# Side-chain changes in a nanobody against a STAS domain protein

The target was a STAS domain-containing protein from Streptomycetaceae. Its site was a largely helical surface with adjoining loops.

Target sequence: MTSTPRPDTAAETTAAGENRLHIPLHGDLDHENADTLVRDVTARLAARPGASDLRLDCAGLGHIDSMGLSALLMIHRHARAARVRLHLDDRPAHLERLLRLTGTLDHLTGQGGTQRGTEASQAEAPTDGPS

Starting nanobody (VHH): QVQLVESGGGLVQAGGSLRLSCAASGSIFGLMLTGWYRQAPGKQRELVATILSNGMIQYADSVKGRFTISRDNAKNTVYLQMNSLKPEDTAVYYCRHLFLRGGDYYSYWGQGTQVTVSS

Co-folded model of the target and the binder:
């Protein structure tokens, strides 16, 4: 006797897999464009209240300064408030390194994620302080 | 080039307060953020709070509402005000500056200051 299959989610499937906002990112993310990106993402979230996922395609990102990091953090806050899961897809190596160095990787890439010791790998790097 | 000196740690009763200071010397050109991190015995170092060069602040969930990070630009000093301290806040606290220069990131860490919270 096979277990009862889970009910088909057909009533939920129209656009359910397509309930994703996808935004490609290009160029540097800095003071010249950080606020505009946040406003654009916020507007798109408001226009798609049924969205479950926000995917930022990061493959084309250049340099990211503190304004850019702030923008990513603010986007995460807006997505969380809208109950939308944020994804940072195709992160180039320099973005990955920034997120690890700042301790924001798990926060920005995990739904409800917590800092559970990923900072220890950064803290276990060779001592930078004076000896 | 950059030296960081933490101070303000010590022994305090649960429910008490401490203020940590991180004074920086040297050039802050390219500074992206300053962070406070802590490492409890037998545990990995964890992020506590950051302040970005533009003033944006982030806190670990475990300290929100109890800890406040701030910066005095005239003194190149970052503070961590710790209120309502609990025994689980016991750790060595480290200050860190992160710079972006020439497409690369550079971290400078202080030597750490011990915070001990007794029940």
């Amino acid at each position: 006797m096979t277990s009862t299959p889970r009910p088909d989610t057909a009533a939920e499937t129209t656009a359910a897999g397509e309930n994703r906002l996808h935004i490609p990112l290009h160029g540097d993310l800095d003071h010249e464009n950080a606020d505009t990106l946040v406003r654009d993402v916020t507007a798109r979230l408001a226009a798609r209240p049924g969205a479950s996922d926000l995917r930022l395609d990061c493959a084309g990102l250049g340099h990211i300064d503190s304004m850019g990091l702030s923008a990513l953090l603010m986007i995460h806050r807006h997505a969380r408030a809208a109950r939308v899961r944020l994804h940072l897809d195709d992160r180039p190596a320099h973005l990955e390194r920034l997120l690890r160095l700042t301790g924001t990787l798990d926060h920005l890439t995990g739904q409800g994620g917590t800092q559970r010791g990923t900072e220890a790998s950064q803290a276990e790097a060779p001592t930078d302080g004076p000896s | 080039q950059v030296q960081l000196v933490e101070s303000g740690g010590g022994l305090v009763q649960a429910g008490g307060s401490l203020r940590l200071s991180c004074a920086a010397s040297g050039s802050i050109f390219g500074l992206m953020l300053t962070g406070w991190y802590r490492q409890a015995p037998g545990k990995q170092r964890e992020l506590v709070a950051t302040i970005l060069s533009n003033g944006m602040i982030q806190y670990a969930d475990s300290v929100k509402g109890r800890f406040t990070i701030s910066r005095d630009n005239a003194k190149n000093t970052v503070y961590l005000q710790m209120n309502s301290l609990k025994p689980e806040d016991t750790a060595v606290y480290y200050c860190r500056h992160l710079f972006l220069r020439g497409g690369d990131y550079y971290s400078y860490w202080g030597q750490g200051t011990q915070v001990t919270v007794s029940s």

All structures and binding outcomes came from prediction, not measurement. Each mutant was built from and compared with the reference, the best design so far. Numbering runs sequentially along each chain, and residues belong to the nanobody unless marked as the target's.

## 1. Y105→I

Y105→I in CDR3 was predicted to weaken binding. The tyrosine had rested against target R97, L98 and L101, whereas the mutant could not be placed reliably. The shorter, β-branched isoleucine may have fitted this patch poorly.

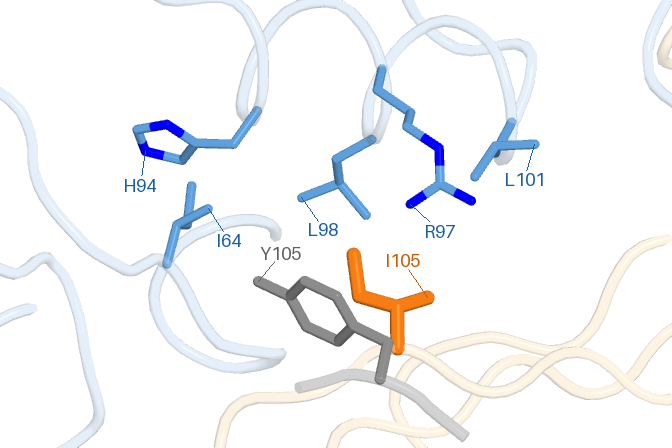
Y105→I is shown with the old side chain gray, the new one orange, and target R97, L98 and L101 blue. In every panel, a dashed line is a polar contact in that particular model; only those that persist from model to model count as bonds in the text.

## 2. Y105→R

Y105→R gave a poorer predicted binder. No dependable binding mode emerged. Arginine would have brought positive charge beside target R97 and two leucines, a plausible mismatch.

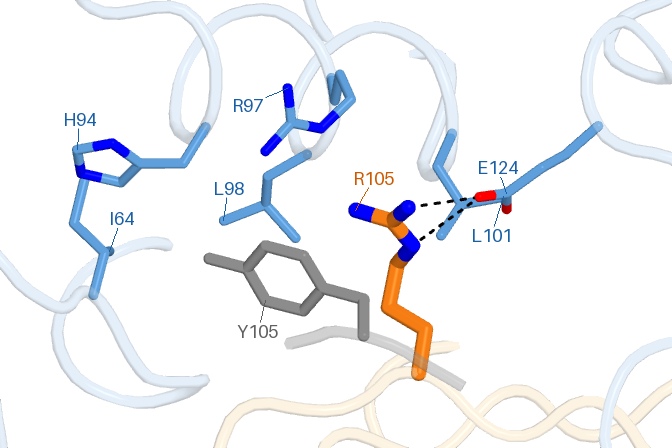
Y105→R is shown with target R97, L98, L101 and E124.

## 3. G103→R, Y105→L

Together, G103→R and Y105→L were expected to reduce affinity. G103 in CDR3 had only grazed target H63, while Y105 had covered the leucine patch. The new complex was uncertain, and neither change could be singled out.

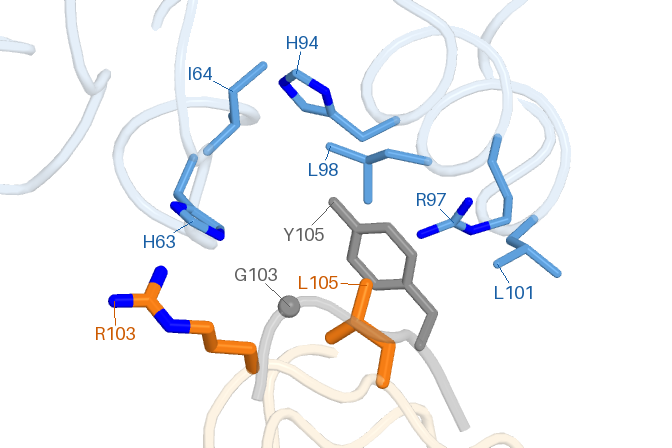
G103→R and Y105→L are overlaid on the reference pose near target H63, L98 and L101.

## 4. Y108→K

Y108→K left predicted binding about the same and was not kept. This CDR3 position traded a marginal contact with target D128 for one with target G129, suggesting a peripheral role. Y105 gained a backbone hydrogen bond to target R97 without evident benefit.

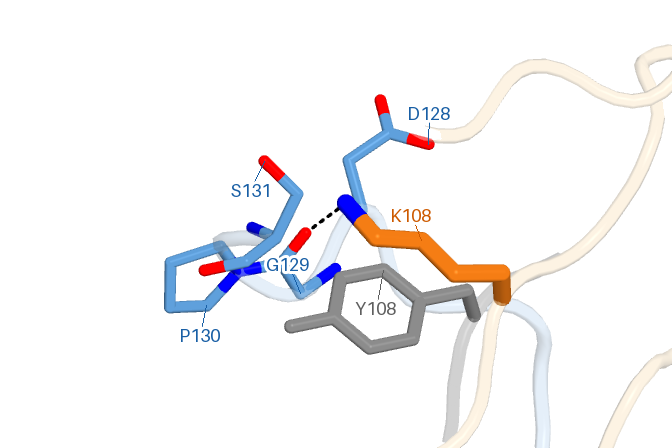
Y108→K is shown with target D128 and G129.

## 5. L52→E, R96→N, S107→R

Combining L52→E, R96→N and S107→R was predicted to weaken binding. L52 in CDR2 had packed against target L69 and S70. In CDR3, R96 had hydrogen-bonded to the target L101 backbone, and S107 had made only glancing contacts. Burying glutamate beside a leucine may have been costly, but the mutant's placement was unreliable.

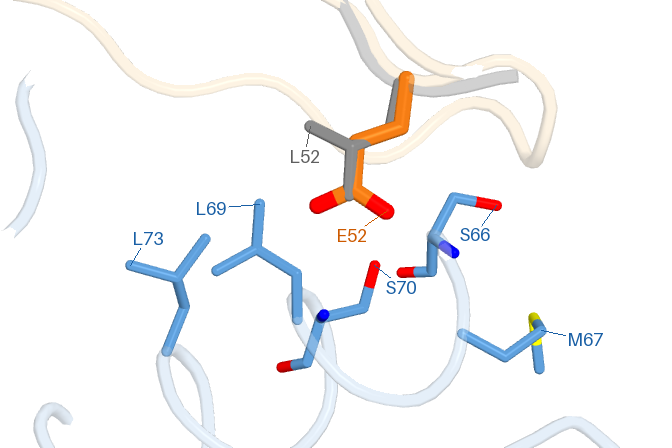
L52→E is overlaid on the reference pose near target L69, S70 and L73.

## 6. M32→H

M32→H in CDR1 produced a poorer predicted binder. Methionine had lain against target D65, S66 and L98, and no convincing complex formed with histidine. Its polar ring probably suited this partly nonpolar spot less well.

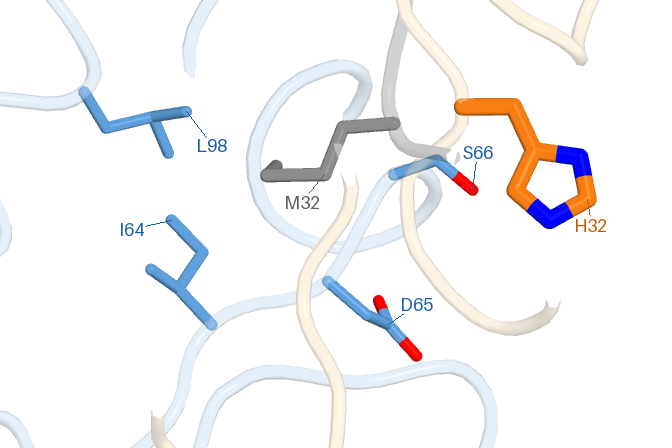
M32→H is shown with target D65, S66 and L98.

## 7. M56→S, G103→D

Pairing M56→S with G103→D was expected to reduce affinity. M56 in CDR2 had spanned target S70, L73 and M74, which a small polar serine could hardly cover. The new geometry was unresolved, however, and the aspartate may also have contributed.

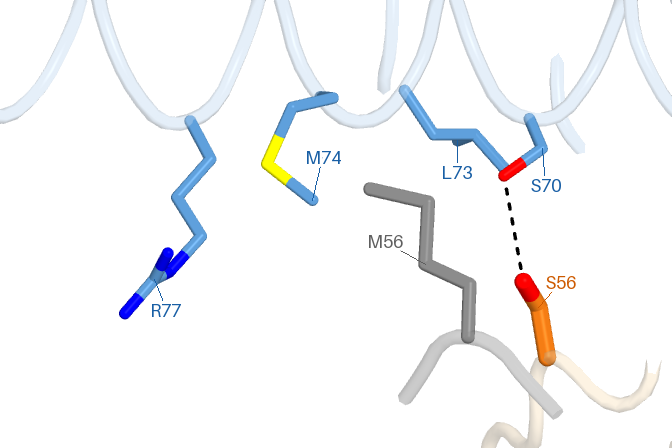
M56→S is shown with target S70, L73 and M74.

## 8. S53→G, N54→S, Y106→E

The mutant carrying S53→G, N54→S and Y106→E was a better predicted binder and replaced the starting design as the reference. In CDR2, position 53 lost its hydrogen bond to target S66, but S54 gained a backbone hydrogen bond to that residue. Like the asparagine, S54 also touched target M67 and hydrogen-bonded to target S70. Position 106 had no stable contact before or after. The pose shifted, so smaller residues may have let CDR2 settle better, although no change was isolated.

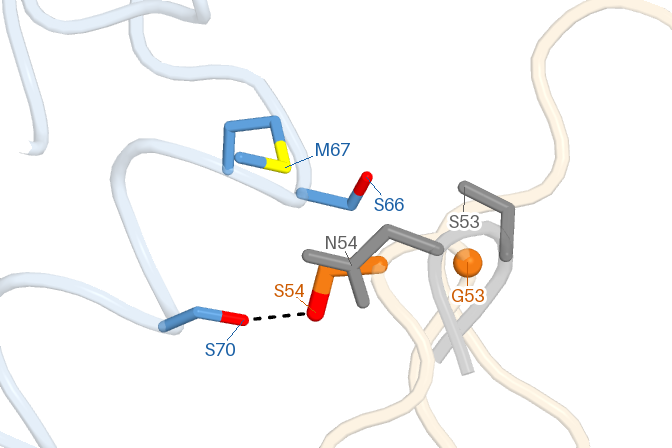
S53→G and N54→S are shown with target S66, M67 and S70.

## 9. Y105→L

Predicted affinity was essentially unchanged by Y105→L, so tyrosine stayed. Leucine preserved the contacts with target L98 and L101 and added target R97, while Q58 gained target L73. An aromatic ring therefore appeared dispensable. This cast suspicion on G103→R in mutant 3, though the reference had since changed.

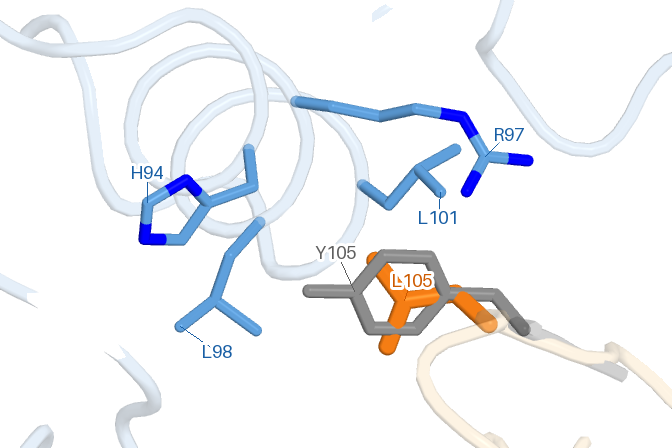
Y105→L is shown with target R97, L98 and L101.

## 10. L31→N, G53→L, Y105→S

L31→N, G53→L and Y105→S together gave a far poorer predicted binder. L31 in CDR1 and G53 had merely brushed target S66, whereas Y105 had covered target L98 and L101. Lost nonpolar packing at 105 and crowding at 53 were both plausible causes, but there was no trustworthy pose to distinguish them.

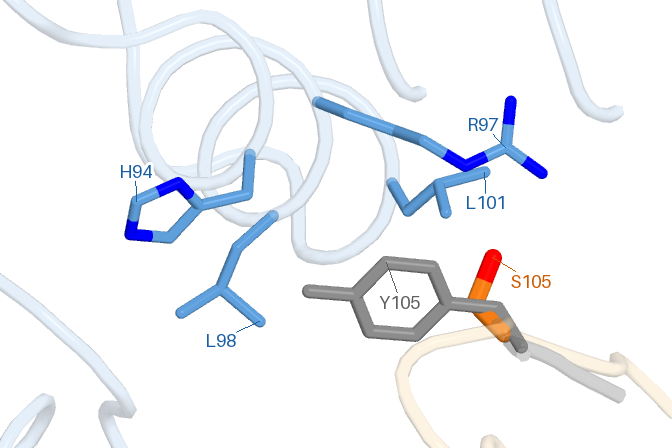
Y105→S is overlaid on the reference pose near target L98 and L101.

## 11. L52→D, G53→A, S54→G

The CDR2 changes L52→D, G53→A and S54→G were predicted to weaken binding greatly. The mutant found no well-defined position. Aspartate would have put charge beside target L69, echoing mutant 5, and glycine lacked the hydroxyl that probably bonded to target S70. The individual effects remained unknown.

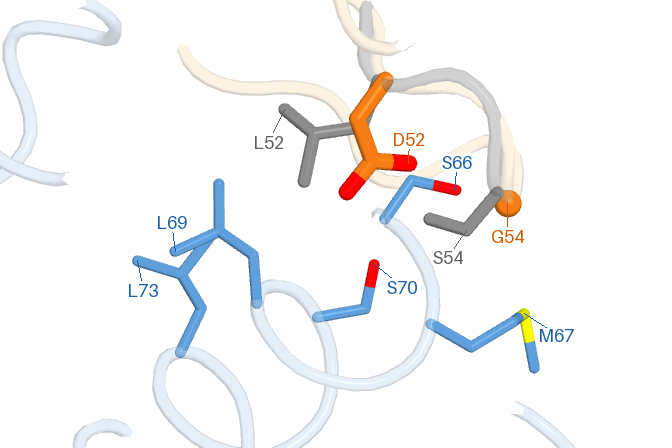
L52→D and S54→G are overlaid on the reference pose near target S66, L69 and S70.

## 12. M32→F

M32→F was expected to enhance affinity and was carried forward. Phenylalanine retained target D65, S66 and L98 and also reached target L69 and T102, while Q58 picked up target L73. Set against the histidine result, this suggested a preference for nonpolar bulk rather than for any ring.

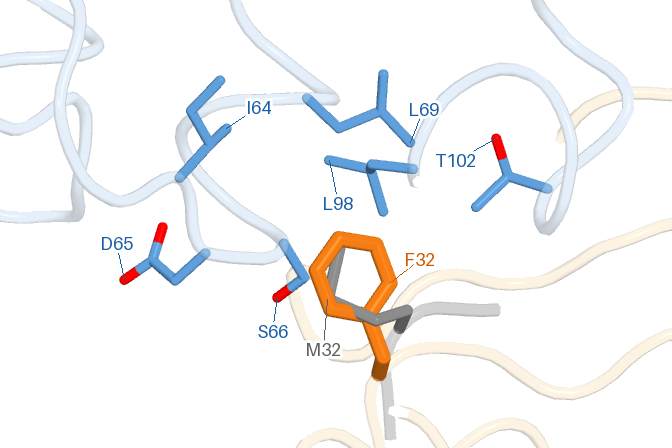
M32→F is shown with target D65, S66, L69, L98 and T102.

## 13. G53→T

With G53→T, the nanobody became a poorer predicted binder. Both residues only skimmed target S66, so contacts did not explain the loss. Glycine may have allowed a loop shape that threonine disfavored.

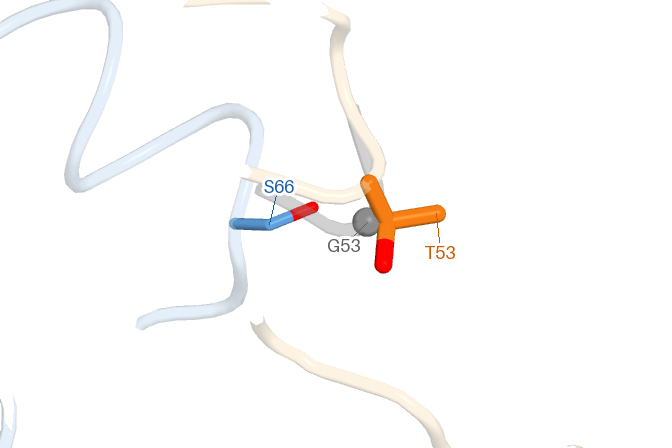
G53→T is shown with target S66.

## 14. Y59→R, Y105→F

Y59→R with Y105→F was expected to reduce affinity. Position 59 in CDR2 had no lasting contact in either form, F105 still met target L98 and L101, and framework W109 gained a hydrogen bond to the target D128 backbone. The contacts thus left the decline unexplained.

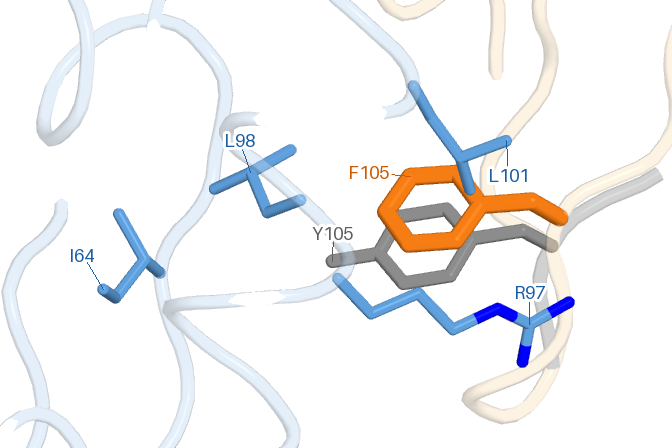
Y105→F is shown with target I64, L98 and L101.

## 15. M56→F

M56→F was predicted to strengthen binding and entered the reference. Both side chains lay against target S70, L73, M74 and R77, but the broad, rigid ring probably covered this helical surface better. Framework Y37 and CDR3 R96 also gained contact with target P126.

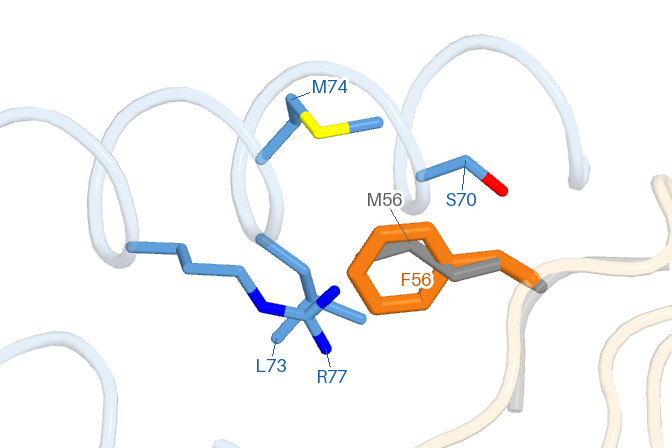
M56→F is shown with target S70, L73, M74 and R77.

## 16. Q58→L, R96→L

Q58→L and R96→L together yielded a better predicted binder, and both were kept. In CDR2, L58 gave up glutamine's hydrogen bond to target H107 but packed against both that residue and target L73. L96 only grazed target L101, losing arginine's hydrogen bond there, its contact with target P126 and its salt bridge to target D128.

The pose shifted: Y37 packed against target T102 and hydrogen-bonded to its backbone, and L52 reached target L73. Meanwhile F32, Y37 and W109 lost target T102, P126 and G129, respectively. Better packing on the helices may have outweighed the lost loop contacts, though neither change could be credited alone.

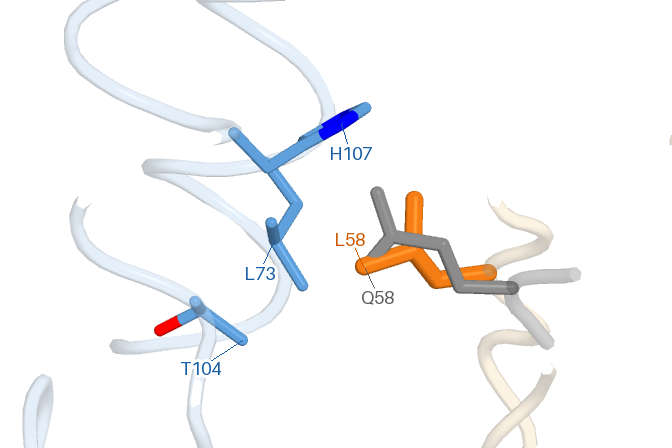
Q58→L is shown with target L73, T104 and H107.

## 17. D104→E

D104→E in CDR3 made no appreciable difference to predicted binding and was dropped. Aspartate had a salt bridge to target R97 in the starting design but by now scarcely touched it, and glutamate made no persistent contact.

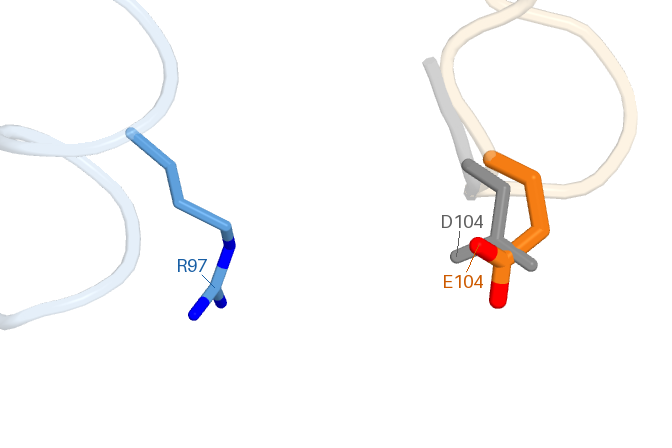
D104→E is shown with target R97.

## The final design and the target's preferences

Mutant 16 was the best overall and a far better predicted binder than the start, with a confidently modelled interface. It carried M32→F, S53→G, N54→S, M56→F, Q58→L, R96→L and Y106→E.

Final sequence: QVQLVESGGGLVQAGGSLRLSCAASGSIFGLFLTGWYRQAPGKQRELVATILGSGFILYADSVKGRFTISRDNAKNTVYLQMNSLKPEDTAVYYCLHLFLRGGDYESYWGQGTQVTVSS

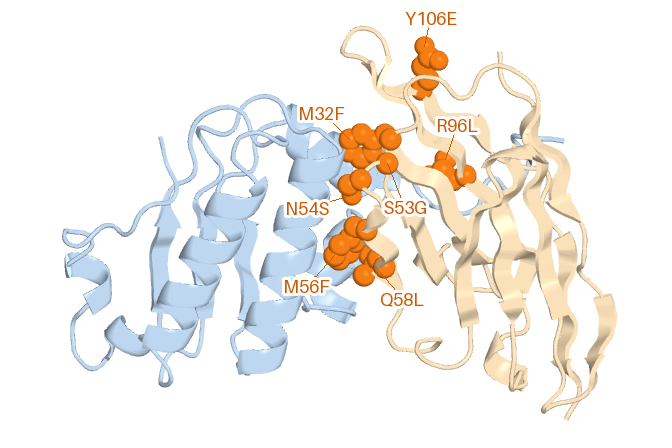
The final complex is shown with the target pale blue, the nanobody pale orange, and side chains differing from the start as orange spheres.

The predictions favored nonpolar coverage of the target's helices. The clearest evidence was for phenylalanine at 32, against target L69 and L98, and at 56, against target L73 and M74. Leucines at 52 and 58 flanked target L73, and either tyrosine or leucine served at 105 against target L98 and L101.

Small residues were favored at 53 and 54, with S54 hydrogen-bonding to target S66 and S70. Framework contacts, never tested directly, included Y37 with target T102 and a salt bridge from D61 to target R80.

The predictions argued against histidine at 32, threonine at 53, and isoleucine or arginine at 105. Acidic residues at 52 and serine at 56 or 105 also looked unfavorable, although they appeared only alongside other changes.